# Mutating a minibinder against an archaeal ribonuclease P protein

A phenylalanine sits on one of the target's helices, its greasy ring right beside a charged arginine. From there the site runs across a proline-containing loop to strands bearing valines and basic side chains. The target is ribonuclease P protein component 4 from a Candidatus Aenigmatarchaeota archaeon, and the binder is a 72-residue minibinder with four helices.

Target sequence: MSEHFFPSVESIREIAQERMRILFNLAREEFHKNPKRARRYVELIRKISMKNKVRIPLEIRRFICRKCNSLLVPASTLRVRVKEKKYVVYQCLNCGFKRRFQIKTKQKS

Starting binder: PYEEYIPEFKAFVEVAESRGIDVEDFMKVVFALMEGDEEEFQKLVSQFLNKYDLDPDELEKIFDEMNEMPQQ

The predicted pose of the binder on its target:
Amino acid sequence: MSEHFFPSVESIREIAQERMRILFNLAREEFHKNPKRARRYVELIRKISMKNKVRIPLEIRRFICRKCNSLLVPASTLRVRVKEKKYVVYQCLNCGFKRRFQIKTKQKS
Amino acid sequence: PYEEYIPEFKAFVEVAESRGIDVEDFMKVVFALMEGDEEEFQKLVSQFLNKYDLDPDELEKIFDEMNEMPQQ
């Protein structure tokens, strides 16, 4: 009696995501030395994600600028400000991409 | 190893420690922001401000300090 194992969708997802984690660690190692090479590793992460239709793991994805593929590092490539006491705005300093989030300070409903 | 979190986030640790804020509480707020999860961010920032009795002006100062930390 033999058991045949075929790659499941979950196995393919796990393999792809492990490759993305490896590339992410390489990007982190290169970030200060060679920012262009770090961005190329991030480009590969996105290519793997798109080709395999697998989401980039959240622990990686949060550190990637959606627009320019730079690593988002506070005090370096990421700036965070409060605007009008109402909004938090973060900005990628490499390409200028911004995201804006409202602060909930009062609850009326 | 010098950071329990991510070494690239030295600014998180320094700002949090200088203000007596739990680093994890601060990092969760910033991570929700970086993830683009508006609902999670709104929940976490509200909890953060309440836990440490902060208003948006004080949050602004915290983020300003994070922005001005020396680059690695």

Every structure and outcome here is a computational prediction, and none comes from an assay. A script picks the mutations, always in the binder, and each variant is compared with the working design, the best one so far.

## What do Gly36→Met and Phe41→Asp do?

The variant scores far below the starting design. In the loop after binder helix 2, Gly36 makes a backbone hydrogen bond to target Arg99, whereas methionine lies against target Arg66. In helix 3, Phe41 covers target Val88 and Phe101; aspartate keeps Phe101 and pairs with Arg99, but leaves Val88. Putting charge on a hydrophobic patch is plausibly costly, though either mutation could be responsible.

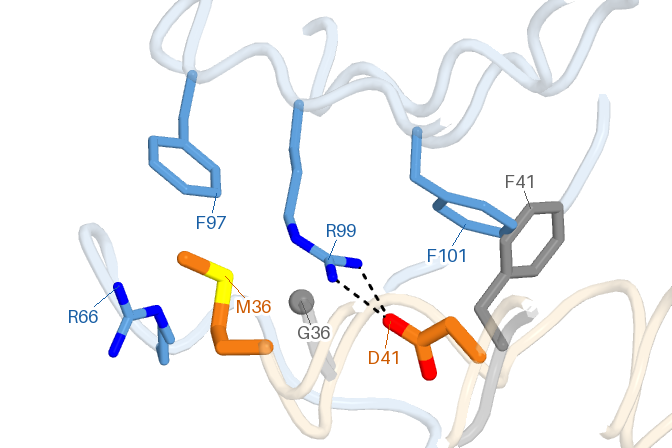
Phe41→Asp and Gly36→Met near Arg66, Arg99 and Phe101, with old side chains gray, new ones orange and target residues blue. Each close-up shows one of several predicted models, with close polar atoms joined by dashes; the text goes by what most predictions agree on, which may be fewer bonds.

## How do Glu8→Asp and Glu60→Phe fare?

Predicted binding is sharply reduced. Glu8, in the binder's opening loop, normally touches target Val73, and Glu60 in helix 4 rests on target Val82. The variant has no reliable modelled pose, so its contacts cannot explain the drop.

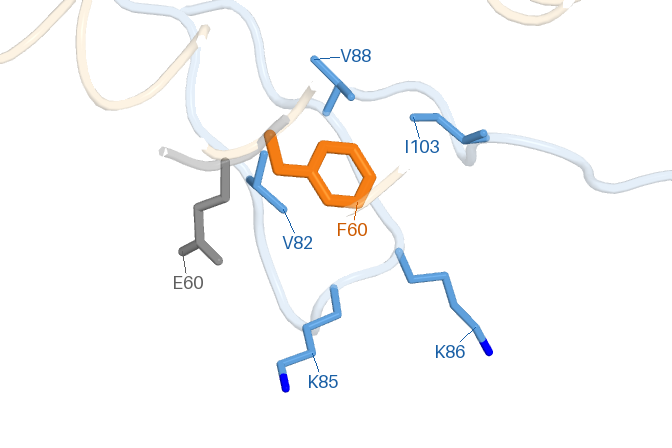
Glu60→Phe with target Val82, Lys85 and Val88.

## What comes of Ile6→Leu and Ala11→Pro?

The score is about level, and the starting design stays. In the opening loop, leucine keeps isoleucine's contact with target Phe63 and adds target Arg28, a modest shift between similar hydrophobes. Position 11, in helix 1, has no consistent target contact either way.

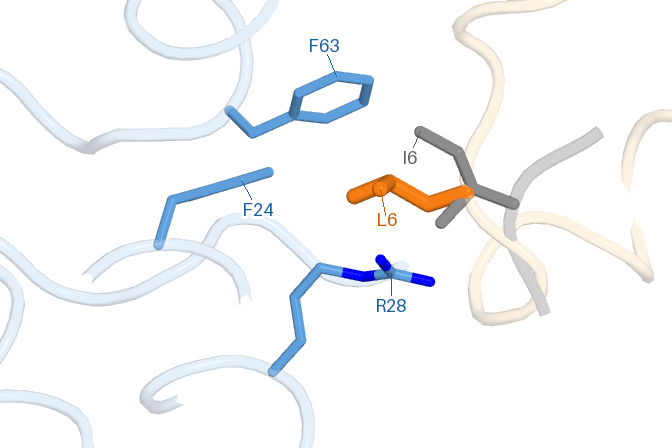
Ile6→Leu beside target Arg28 and Phe63.

## What about Pro7→Asp with Glu35→Gly?

Predicted binding is essentially unchanged, and neither is kept. Loop residue Pro7 only grazes target Arg28, and aspartate makes no lasting contact. Glycine in helix 2 gives up Glu35's salt bridge to target Arg62 and most of its packing there and on Leu58. New links, from binder Glu4 to Arg28 and from binder Phe31's backbone to Arg62, may compensate.

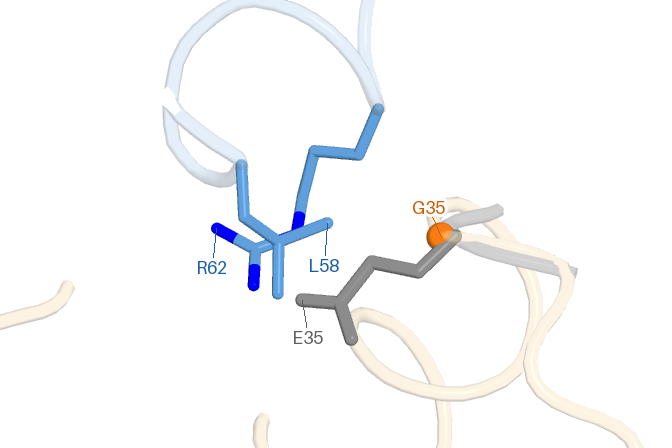
Glu35→Gly opposite target Leu58 and Arg62.

## Where do Glu8→Arg and Gln42→Asp lead?

This variant underperforms in silico. Arg8 still touches target Val73, and Asp42 in helix 3 still lies against target Lys104, so the contacts offer no explanation. Positive charge near target Arg28 might be unwelcome, but Asp42 could equally be at fault.

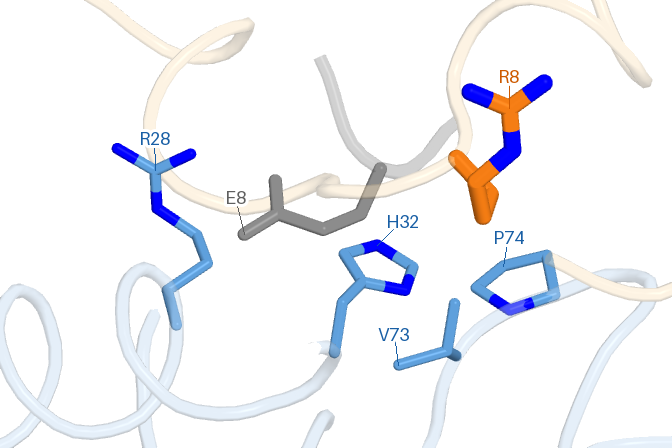
Glu8→Arg near target Arg28 and Val73.

## What happens with Pro56→Ile?

The variant outperforms the starting design in silico and becomes the working design. Proline, early in helix 4, touches target Lys85 and Thr105. Isoleucine keeps Lys85 and trades Thr105 for Ile103, probably a better match for its branched hydrocarbon side chain. The gain comes despite binder Leu33 losing contact with target Val80 and Tyr90.

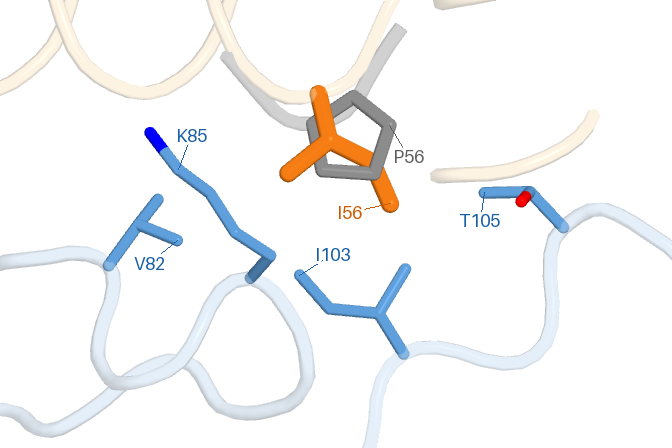
Pro56→Ile among target Lys85, Ile103 and Thr105.

## How does Phe31→Met compare?

It is inferior by the score. Both side chains reach from helix 2 to target Arg62 and Phe63, and binder Leu33 even recovers its lost contacts. The difference may lie in shape, since a flat, rigid ring can sit against arginine and phenylalanine in ways a flexible chain cannot.

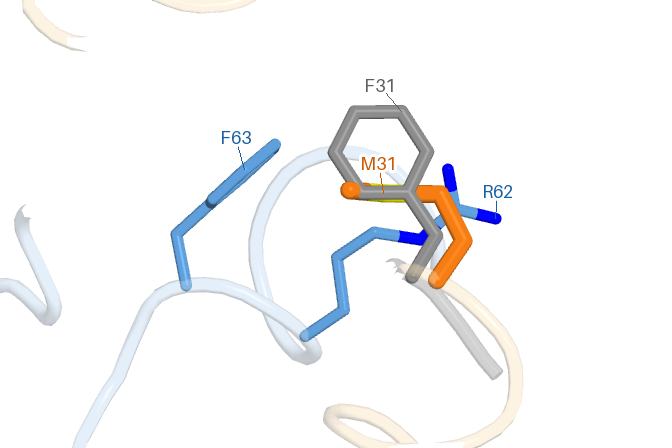
Phe31→Met against target Arg62 and Phe63.

## What follows from Glu8→Ser and Phe9→Pro?

The variant scores about the same and is set aside. In the working design, Glu8 now forms a salt bridge with target Arg28, and its loop neighbor Phe9 touches target Phe63. Serine merely brushes target Val73, and proline has no stable contact. Binder Glu4 and Tyr5 pick up target Arg28, Arg21 and Phe24, suggesting that this loop can settle in more than one way.

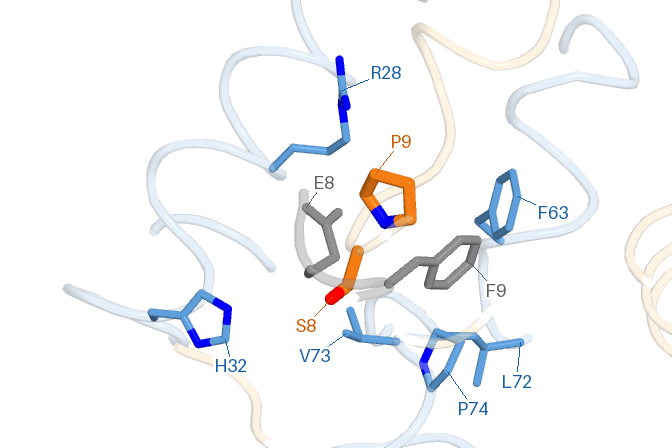
Glu8→Ser and Phe9→Pro near target Arg28, Phe63 and Val73.

## What is the effect of Phe12→Val?

Predicted binding is improved, and Val12 joins Ile56 in the working design. This helix 1 position rests on target Pro74 before and after, so the contacts leave the gain unexplained. Perhaps a compact hydrophobe covers the proline with less crowding.

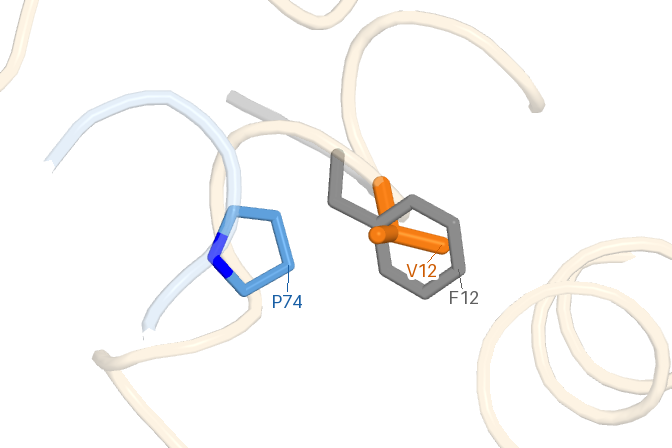
Phe12→Val beside target Pro74.

## How does Pro7→Asp do alone?

Predicted binding holds steady, so Pro7 stays. As before, a glancing touch on target Arg28 disappears. Aspartate could in principle pair with that arginine, but it forms no persistent contact from this loop position.

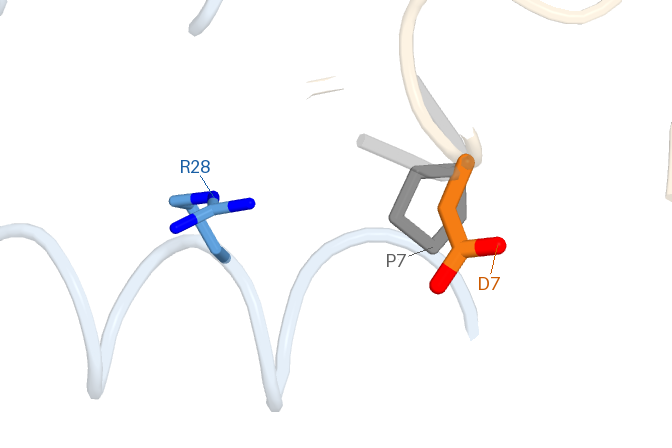
Pro7→Asp near target Arg28.

## What does Gln71→His change?

By the score, very little, and it is not adopted. In the binder's tail, glutamine lies on target Ala75 and Ser76, while histidine keeps Ser76 and exchanges Ala75 for His32. This looks like an even trade between polar side chains.

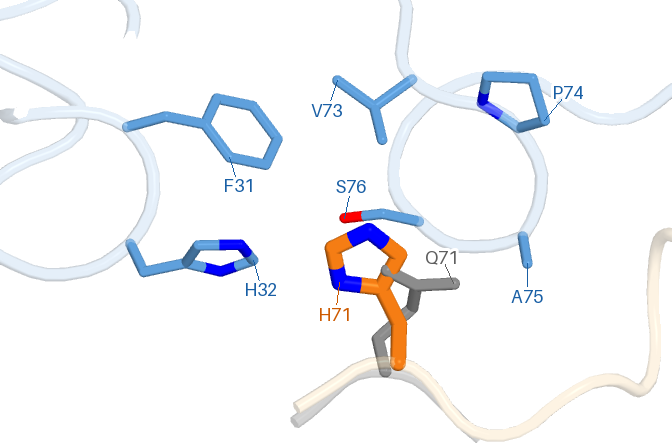
Gln71→His with target His32, Ala75 and Ser76.

## And Gln72→His?

The variant ties with the working design, which stays. The binder's last residue, Gln72, touches and hydrogen-bonds to target His32, whereas histidine finds no regular partner. A bond from a mobile chain end probably contributes little.

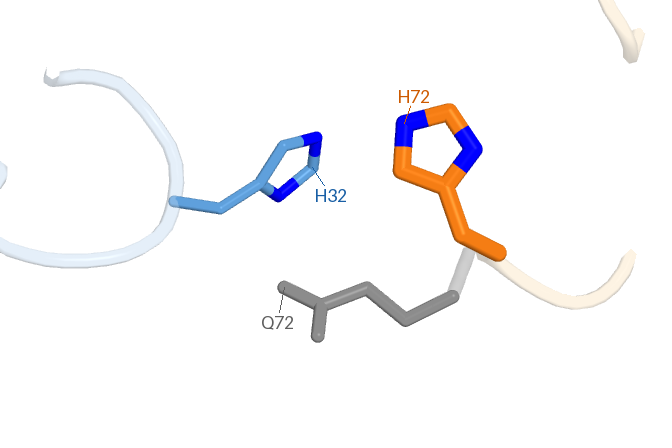
Gln72→His near target His32.

## How do Val45→Met and Leu59→Asn turn out?

The variant is less likely to bind, by the model. Position 45 in helix 3 only skims target Ile103 with either side chain. In helix 4, Leu59 packs against target Val82, which the polar asparagine hardly reaches. Lost hydrophobic cover is a reasonable suspect, although neither mutation is tested alone.

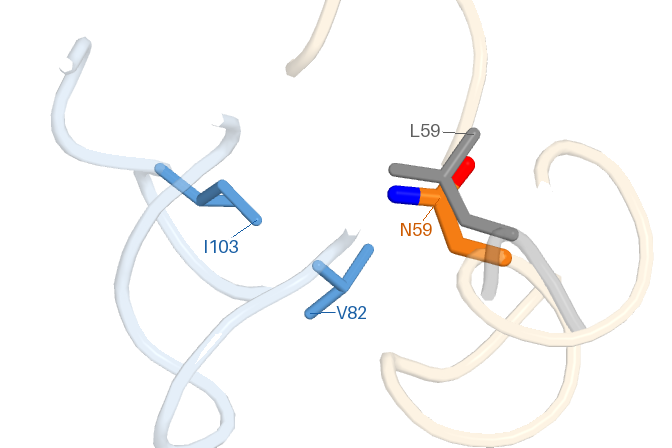
Leu59→Asn facing target Val82 and Ile103.

## What do Phe9→Met and Gln42→Asn do together?

They score above the working design, and both are carried forward. Met9 preserves the loop's contacts with target Phe63 and Pro74. Gln42 touches target Lys104 and hydrogen-bonds to the backbone of Gln102; the shorter asparagine does both and also bonds to Lys104's backbone. That added bond may help, but the credit belongs to the pair.

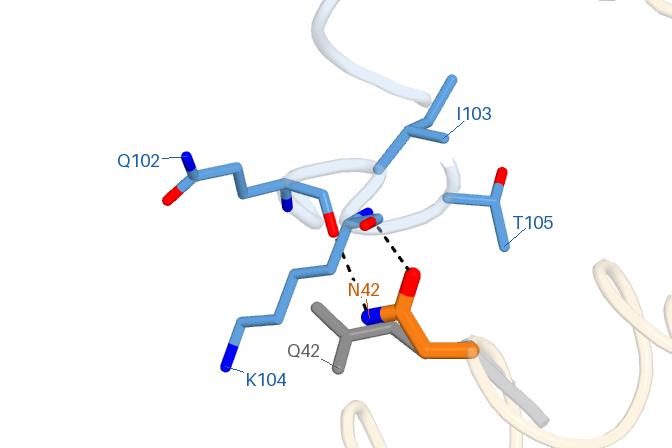
Gln42→Asn alongside target Gln102 and Lys104.

## What results from Glu8→Lys and Glu60→Asp?

Predicted binding is reduced. Lys8 retains target Val73 but loses glutamate's contacts with target Phe63 and Arg28, including the salt bridge. Asp60 stays on target Val82 and adds a hydrogen bond to its backbone. The earlier serine variant manages without the salt bridge, so repulsion from Arg28 is a likelier cause, though Asp60 may contribute.

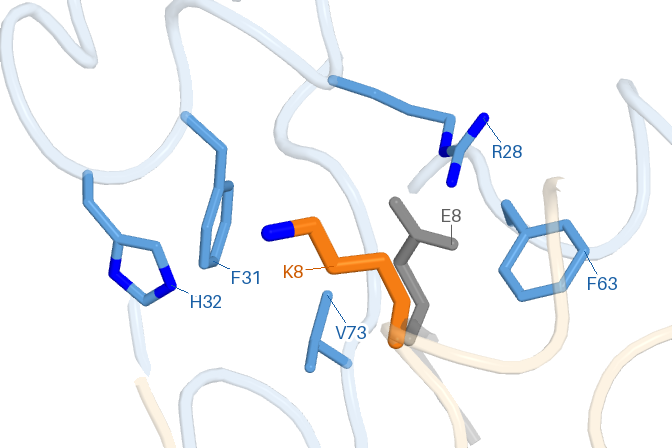
Glu8→Lys near target Arg28, Phe63 and Val73.

## How do Ala11→Tyr and Glu35→Leu perform?

The pair underperforms in silico. Ala11 now touches target Pro74, and the much larger tyrosine meets Ala75 instead. Leu35 lies against target Leu58, Arg61 and Arg62 but cannot form a salt bridge. The glycine variant also lacks that bridge and holds level, so bulk at 11 or a hydrophobe among arginines may matter more.

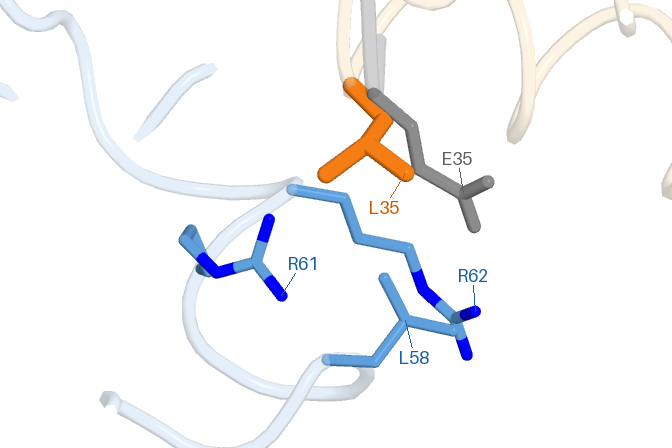
Glu35→Leu beside target Leu58, Arg61 and Arg62.

## What difference does Leu49→Thr make?

The score scarcely moves, and Leu49 remains. From helix 3, leucine only just reaches target Thr105, and the smaller threonine makes no sustained contact. There seems to be little interface here to lose.

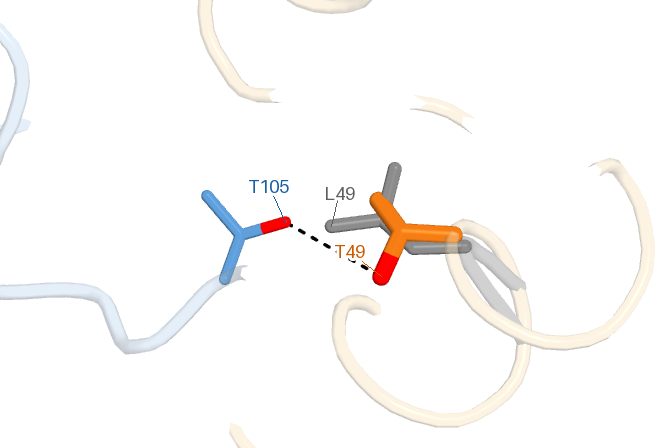
Leu49→Thr near target Thr105.

## The final design

The best design carries Phe9→Met, Phe12→Val, Gln42→Asn and Pro56→Ile. It scores far above the start, and its interface is predicted with confidence.

Final binder: PYEEYIPEMKAVVEVAESRGIDVEDFMKVVFALMEGDEEEFNKLVSQFLNKYDLDIDELEKIFDEMNEMPQQ

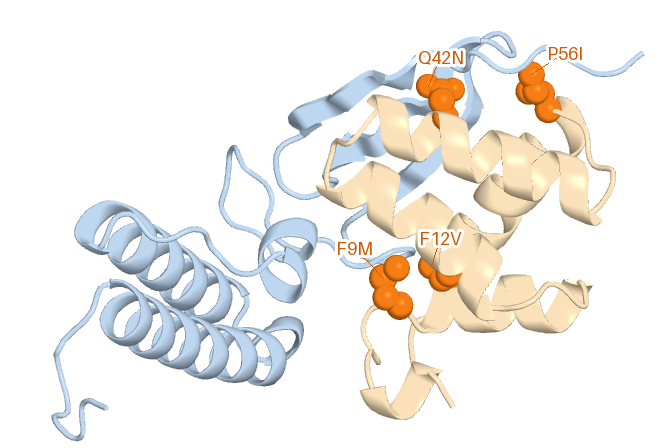
The final complex, with the target pale blue, the binder pale orange and the mutated side chains as orange spheres.

## What this target wants from a binder

The predictions favor hydrophobic cover along the target's strands. Binder Leu33 and Phe41 sit on target Val88 and Phe101, while the binder's own Phe63 spans target Val80, Val82 and Val88. Isoleucine is preferred to proline at 56, near target Ile103. Around target Arg62 and Phe63, binder Met34 supplies packing and position 31 favors phenylalanine over methionine. On target Pro74, position 12 favors valine over phenylalanine.

Polar contacts frame these patches. Binder Gly36 bonds through its backbone to target Arg99, and binder Asn42 and Asn67 bond to the target's backbone. Binder Glu8, Glu35 and Asp57 pair with target Arg28, Arg62 and Lys85, though the first two bridges appear replaceable. Binder positions 7, 49, 71 and 72 tolerate the substitutions tried.

The predictions argue against positive charge at binder position 8, polar replacements for Phe41 or Leu59, and added bulk at 11, 36 or 60. Each of these cautions is tentative, because it comes from variants carrying a second mutation.